Engineer: The target is a cyclic nucleotide-binding domain-containing protein from Pseudomonadota.

Target sequence: MDNPLFEYLKNSPIFSRLDPYMFQVVENSLHFKQLSPQEVLFTEGEHGDFMAFLLIGELSVIKYSPSGAEIKVGEIRAGESTGEMALLDLLTRSATIKAASLCALVTLSRADFERLLSDYPRIGVEMLRGLAIILSLNLRRTSEHLTRAVNA

Starting minibinder sequence: HETRRERLERQALHQKQLIKLYQWLLRAVRRWLANGIDDDDDNREMIRAAAAKLAKAQARYAELMGLLA

Folding the sequences together gives this model.
């Protein structure tokens, strides 16, 4: 009955609408991964095919200048996720994600997510609703920023 | 509107969830080290990191519970 991974992951919108029974099914598709400091999770420009949820550690969000210099543009802290849009499409990664410390995380591949949608459509719908919430919030934020820029 | 007590209760629940997660992770990685799964040095370092996070979460949980008393 006690599932600490579920209790922690349900704070993410993608998992927050799942009940414990649904999560047991999804958990079979989650894969544990460790990253050593400076190890790359994925690289800017490559096609994305998984998302990750950070359990321990810190990830750096990096873009490369035209000269090849690393520019740190953000951080991903424990309890946060990255790469969610790879579950929807195979568009290129917009940034490099690199471990700033030793990291423990779980991954969900697009292939496994597609299998969940096919085999367990009710579970897939709840995860898609969570993803839609993320997109809706991002759109609202972008619209607010645009409104401020136009009125400035 | 979140009251001070409600905020402290939410923070304490979060720490309790972290305690359970780190205990689970420690059990998993200790099994991996014992069974030679993955790199031994990475597993030993993860045990140290998770134990440090666990101790921090336990201390913060106790602190928050004292404020709620």
């Amino acid at each position: 009955m006690d599932n600490p991974l579920f209790e922690y992951l349900k704070n993410s919108p993608i998992f927050s609408r799942l009940d414990p029974y649904m999560f047991q099914v999804v958990e079979n598709s989650l894969h544990f991964k460790q990253l050593s400091p400076q190890e790359v999770l994925f690289t800017e420009g490559e096609h994305g095919d998984f998302m990750a949820f950070l359990l321990i550690g810190e990830l750096s969000v990096i873009k490369y200048s035209p000269s090849g210099a690393e520019i740190k543009v953000g951080e991903i802290r424990a309890g946060e996720s990255t790469g969610e849009m790879a579950l929807l499409d195979l568009l290129t990664r917009s940034a490099t994600i690199k471990a700033a410390s030793l990291c423990a995380l779980v991954t969900l591949s697009r292939a496994d997510f597609e299998r969940l949608l096919s085999d367990y459509p009710r579970i897939g719908v709840e995860m898609l609703r969570g993803l839609a919430i993320i997109l809706s919030l991002n759109l609202r934020r972008t619209s607010e920023h645009l409104t401020r820029a136009v009125n400035a | 509107h979140e009251t001070r007590r409600e905020r402290l209760e939410r923070q304490a629940l979060h720490q309790k969830q972290l305690i359970k997660l780190y205990q689970w992770l420690l059990r998993a990685v200790r099994r991996w080290l014992a069974n030679g799964i993955d790199d031994d040095d990475d597993n030993r370092e993860m045990i140290r990191a998770a134990a440090a996070k666990l101790a921090k979460a336990q201390a913060r949980y106790a602190e928050l519970m004292g404020l709620l008393a």

Analyst: All structures and binding effects here are model predictions, so experiments might show something different.

Engineer: What does p.Met46Ala, in the binder's second helix, do?

Analyst: It is predicted to diminish binding. Met46 lies against the target's Gln34, Leu102, Cys103 and Ala104, and with alanine the model cannot place the binder reliably. A methyl group is probably too short to cover that patch.

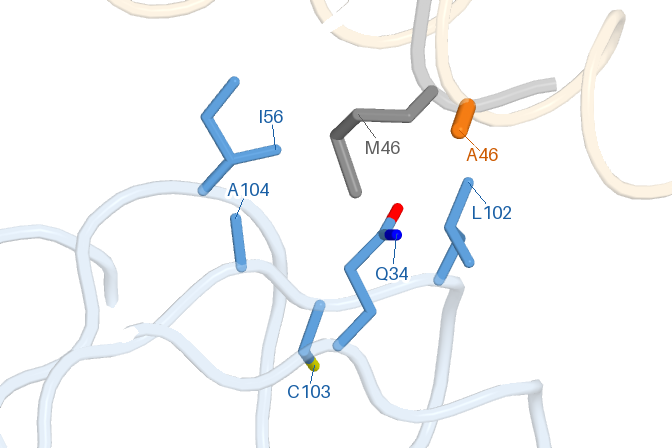
The p.Met46Ala edit overlaid on the earlier pose, with the old side chain gray, the new one orange, and target Gln34, Ile56, Leu102, Cys103 and Ala104 blue. Each close-up shows one of several predicted models, with close polar atoms joined by dashes; the text goes by what most predictions agree on, which may be fewer bonds.

Engineer: And p.Leu21Trp, in the first helix?

Analyst: Predicted affinity is lower. Leu21 rests against target Tyr8, whereas the tryptophan design has no dependable bound arrangement. Both side chains are hydrophobic, so the trouble may be the size and shape of the indole.

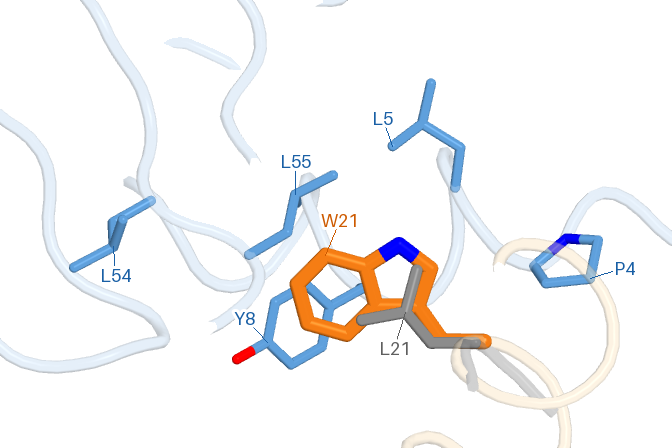
The p.Leu21Trp edit on the earlier pose, near target Pro4, Leu5, Tyr8 and Leu55.

Engineer: How about p.Tyr22Glu/p.Asp38Ser?

Analyst: That design is less likely to bind, by the model. Tyr22, in the first helix, covers target Ile56, while Asp38, in the binder's loop, only grazes target Gln34. The new contacts are uncertain. Swapping an aromatic ring for a charge beside isoleucine could be costly, but the two edits cannot be judged separately.

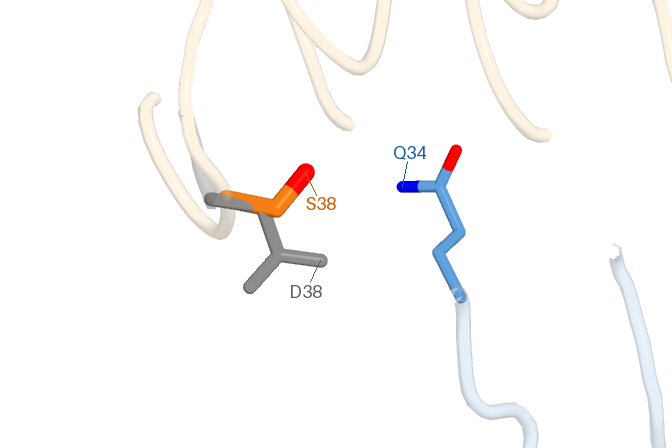
The p.Asp38Ser edit on the earlier pose, beside target Gln34.

Engineer: What happens with p.Asp42Arg, in the second helix?

Analyst: The modelled interface improves greatly, and this design becomes the incumbent, the one later edits build on. Aspartate hydrogen-bonds to target Ser36. Arginine keeps that bond, lies along target Gln34 and Leu102, and forms a salt bridge with target Glu39. Its reach and positive charge seem to suit a loop bearing an acidic residue. Elsewhere, binder Lys20 gains a salt bridge to target Glu7, and binder Asp38 a hydrogen bond to target Gln34.

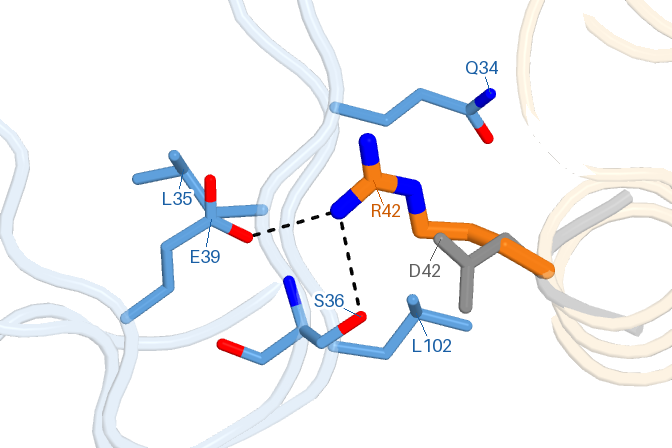
The p.Asp42Arg edit among target Gln34, Leu35, Ser36, Glu39 and Leu102.

Engineer: With Arg42 in place, what does p.Lys20Tyr/p.Ala50Glu give?

Analyst: Predicted affinity is much lower. In the incumbent, Lys20 on the first helix touches target Pro4 and pairs with Glu7, while Ala50 on the second just brushes target Ile56. No trustworthy placement emerges for the variant. Tyrosine cannot keep the salt bridge, and glutamate brings charge near a hydrophobic side chain, so either edit might contribute.

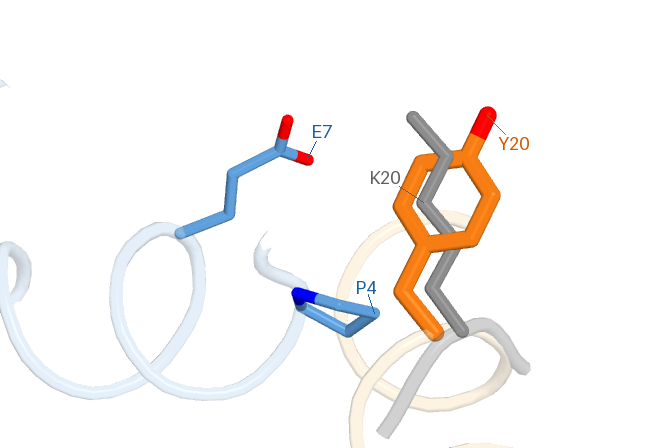
The p.Lys20Tyr edit on the earlier pose, with target Pro4 and Glu7.

Engineer: What about p.Glu45Phe, in the second helix?

Analyst: It is expected to reduce affinity. Glutamate and phenylalanine both lean on target Leu102, and the ring picks up no new partner. The contacts do not explain the decline.

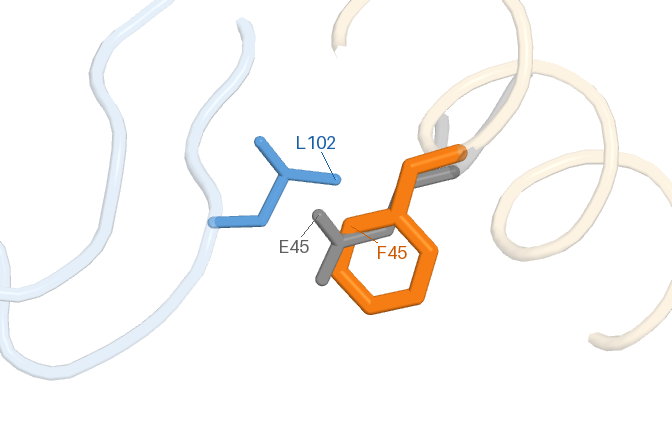
The p.Glu45Phe edit beside target Leu102.

Engineer: How does p.Ala50Phe fare?

Analyst: The modelled interface deteriorates sharply. Alanine makes only glancing contact with target Ile56, and with phenylalanine the binder's position becomes uncertain. That light contact may mark a gap too narrow for a ring.

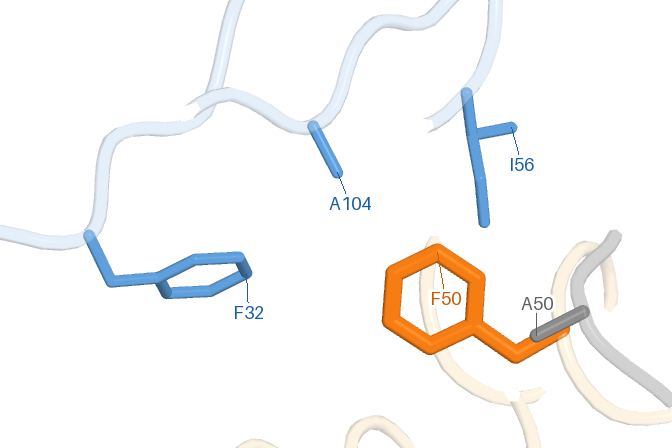
The p.Ala50Phe edit with target Phe32, Ile56 and Ala104.

Engineer: Back on the first helix, what does p.Leu21Lys do?

Analyst: By the model, the design is far less likely to bind. Leucine's contact with target Tyr8 gives way to an unresolved binding mode. Burying lysine's charge there would probably be expensive. Taken with the tryptophan result, this suggests a site for a medium-sized nonpolar side chain.

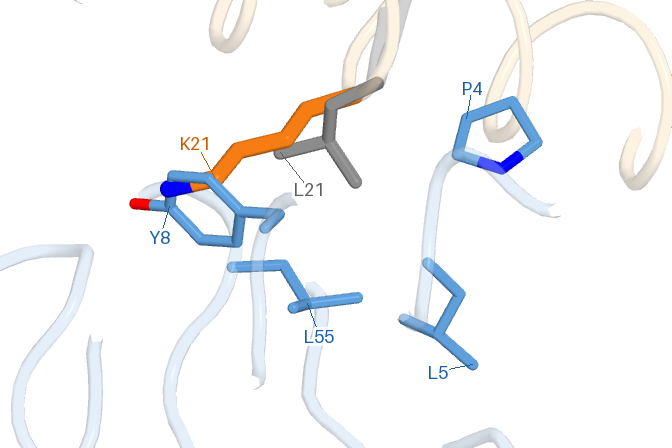
The p.Leu21Lys edit on the earlier pose, near target Pro4, Leu5, Tyr8 and Leu55.

Engineer: And p.Leu25Tyr, one turn along?

Analyst: It is predicted to diminish binding severely. Leu25 sits against Phe32, Ile56 and Ala104 on the target's strands. Tyrosine keeps the latter two and hydrogen-bonds to target Gln34, but loses Phe32. Binder Val29 also leaves that ring as binder Trp24 meets it, and binder Arg42 trades its hydrogen bond with target Ser36 for one to the Gln34 backbone. The larger side chain seems to shift the surrounding fit at a cost the new bonds do not repay.

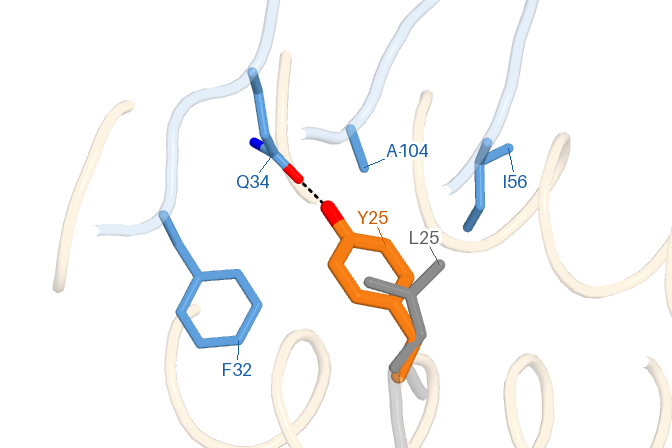
The p.Leu25Tyr edit among target Phe32, Gln34, Ile56 and Ala104.

Engineer: What comes of p.Arg27Ala/p.Ala50Lys?

Analyst: Predicted affinity is far lower. Arg27, on the first helix, only skims target Pro4, as Ala50 does target Ile56, and the variant cannot be positioned with confidence. Neither edit is isolated here. Still, designs with glutamate, phenylalanine and lysine at binder position 50 all fare badly, which fits a shortage of room there.

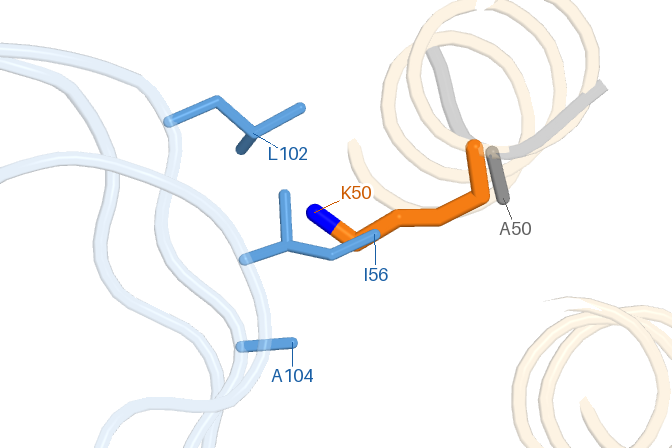
The p.Ala50Lys edit on the earlier pose, with target Ile56, Leu102 and Ala104.

Engineer: What about p.Leu25Ile?

Analyst: This edit is expected to enhance affinity, and it joins Arg42 in the incumbent. Isoleucine retains target Phe32 and Ile56 and exchanges Ala104 for Leu55, while binder Trp24 gains contact with Phe32. Isoleucine matches leucine in size but branches nearer the backbone, so shape is the likely advantage. The salt bridge from binder Lys20 to target Glu7 disappears, suggesting that it is dispensable.

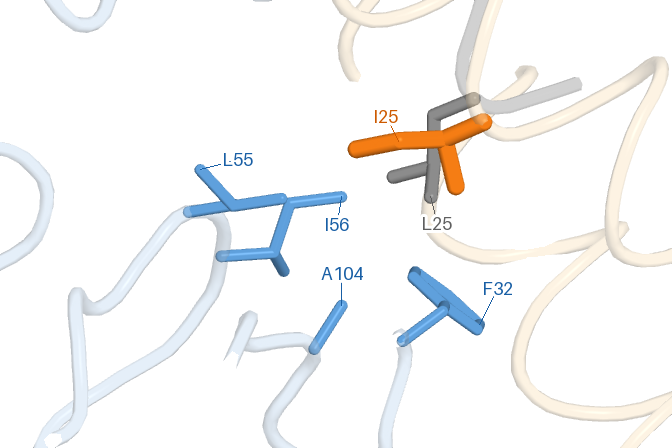
The p.Leu25Ile edit among target Phe32, Leu55, Ile56 and Ala104.

Engineer: How does p.Lys20Gly/p.Ala49Ile compare with that design?

Analyst: The pair is predicted to boost binding, and both edits carry forward. Glycine keeps only a trace of lysine's contact with target Pro4. On the second helix, Ile49 settles against target Leu102, which alanine scarcely reaches. Binder Gln17 also gains a hydrogen bond to the backbone of target Glu7, and binder Met46 now meets target Ile56. Fuller burial of Leu102 is a plausible reason, but removing the lysine may matter too, so neither edit gets sole credit.

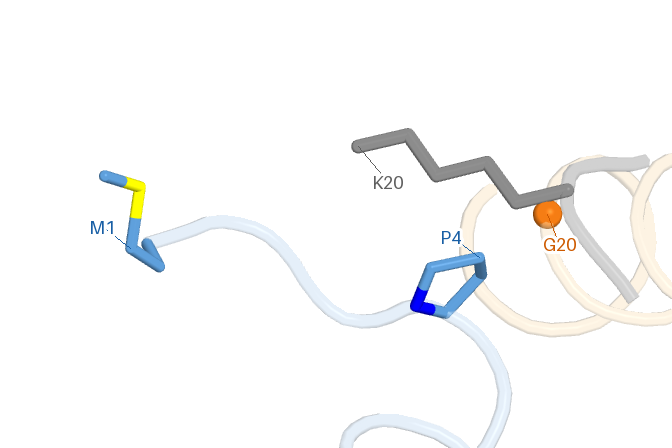
The p.Lys20Gly edit near target Met1 and Pro4.

Engineer: What does p.Met46Arg do to this incumbent?

Analyst: It makes the design much less likely to bind, by the model. Methionine spans target Gln34, Ile56, Leu102, Cys103 and Ala104, and arginine yields no convincing complex. Alanine lacks the reach, and arginine has reach but carries a charge, so this largely nonpolar patch appears to need both length and hydrophobicity.

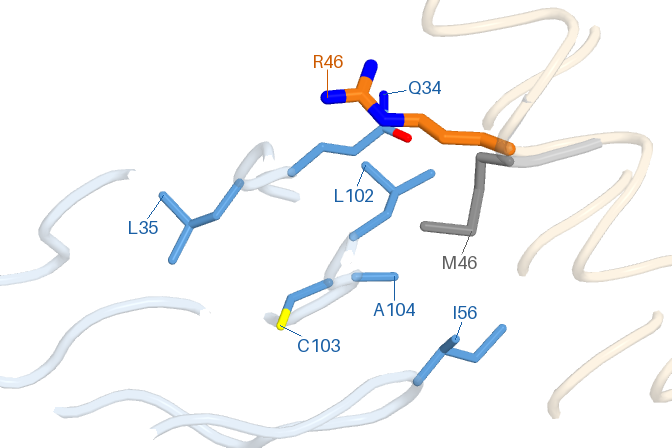
The p.Met46Arg edit on the earlier pose, with target Gln34, Ile56, Leu102, Cys103 and Ala104.

Engineer: And p.Ile25Val?

Analyst: Predicted affinity is about the same, so Ile25 stays. Valine holds on to target Phe32 and Ile56 but loses Leu55, which binder Trp24 now touches. Valine branches as isoleucine does, and the neighbouring tryptophan may make up for the missing carbon.

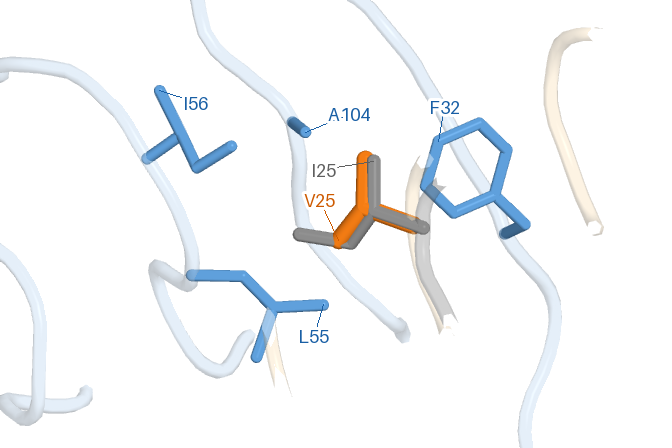
The p.Ile25Val edit among target Phe32, Leu55, Ile56 and Ala104.

Engineer: What about p.Gly66Ala, far along the second helix?

Analyst: The modelled interface is essentially unchanged, and the incumbent keeps glycine. Neither residue makes lasting contact with the target. Alanine generally favors a helix more than glycine does, but no benefit shows here.

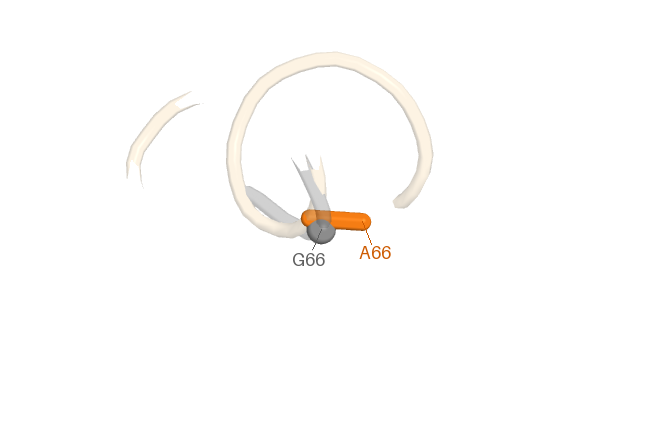
The p.Gly66Ala edit, with no target residue near enough to draw.

Engineer: How does p.Ile25Ser/p.Arg27Ala turn out?

Analyst: The modelled interface deteriorates. Where isoleucine nestles against target Phe32, Leu55 and Ile56, serine merely brushes the latter two. Ala27 loses arginine's faint contact with target Pro4. Binder Trp24 gains target Leu55, but binder Leu18 parts from target Tyr8. A small polar side chain probably leaves the hydrophobic patch poorly covered, although the edit at 27 may share the blame.

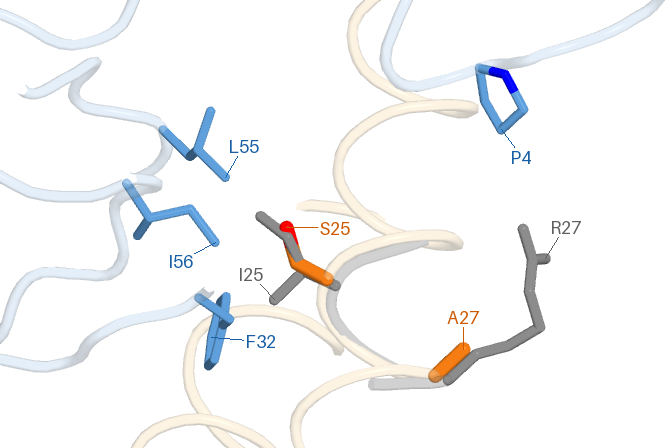
The p.Ile25Ser/p.Arg27Ala edits with target Pro4, Phe32, Leu55 and Ile56.

Engineer: What is the effect of p.Glu45Met?

Analyst: The design is about as likely to bind, by the model, so Glu45 remains. Methionine rests on target Leu102 just as glutamate does. Given the phenylalanine result, this position may tolerate flexible chains better than a rigid ring, with no evident reward for extra hydrophobicity.

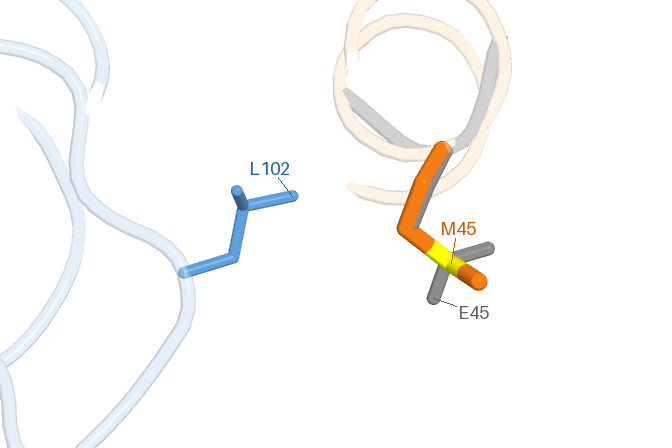
The p.Glu45Met edit beside target Leu102.

Engineer: And p.Ala28Thr, in the first helix?

Analyst: It is expected to leave affinity much as it is, and it is not kept. Alanine has no consistent target partner, while threonine reaches target Phe32. Binder Trp24, Ile25, Val29 and Trp32 already surround that ring, so another neighbour may add little.

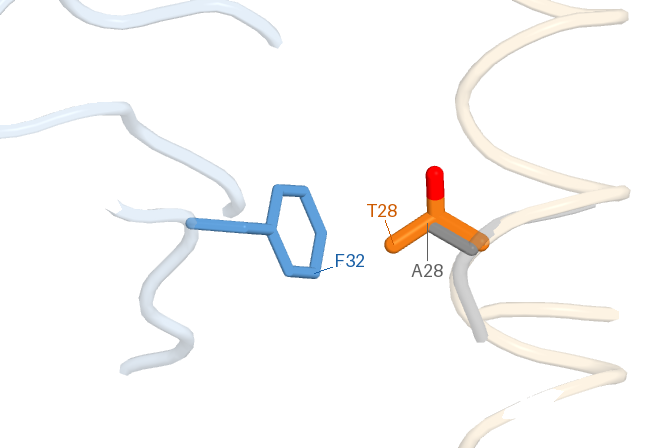
The p.Ala28Thr edit beside target Phe32.

Engineer: Which design ranks best overall?

Analyst: The one carrying p.Lys20Gly/p.Leu25Ile/p.Asp42Arg/p.Ala49Ile. Its predicted affinity is much higher than the starting design's, and its interface is modelled with confidence.

Its sequence is: HETRRERLERQALHQKQLIGLYQWILRAVRRWLANGIDDDDRNREMIRIAAAKLAKAQARYAELMGLLA

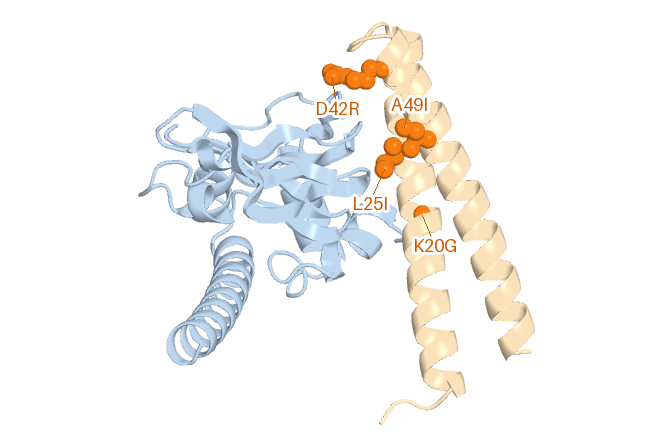
The whole final complex, with the target pale blue, the binder pale orange, and the side chains that differ from the start as orange spheres.

Engineer: So what does this target want from a binder?

Analyst: The predictions favor a closely fitted hydrophobic face with polar contacts around it. On the binder's first helix, Leu18 and Leu21 meet target Tyr8, Tyr22 covers target Ile56, and Trp24 spans target Pro4, Leu5 and Phe32. Binder Val29 and Trp32 also flank Phe32. Position 21 does better with leucine than with tryptophan or lysine. Position 25 prefers isoleucine or valine, both nonpolar and branched near the backbone, against target Phe32 and Ile56.

On the second helix, the model favors a long nonpolar side chain at 46, where methionine covers target Gln34, Ile56 and Leu102 through Ala104. At 42 it favors arginine, which reaches target Ser36 and Glu39. Binder Ile49, favored together with Gly20, joins a flexible residue at 45 on target Leu102, and binder Lys53 lies against target Ile56. Hydrogen bonds complete the interface, from binder Gln17 to target Glu7 and Asn11, and from binder Asp38 and Asn43 to target Gln34.

The predictions argue against positive charge at binder positions 21 and 46, aromatic bulk at 21, 25 and 45, and trimming 46 to alanine. Serine at 25 is probably unfavorable too, and position 50 appears best left small.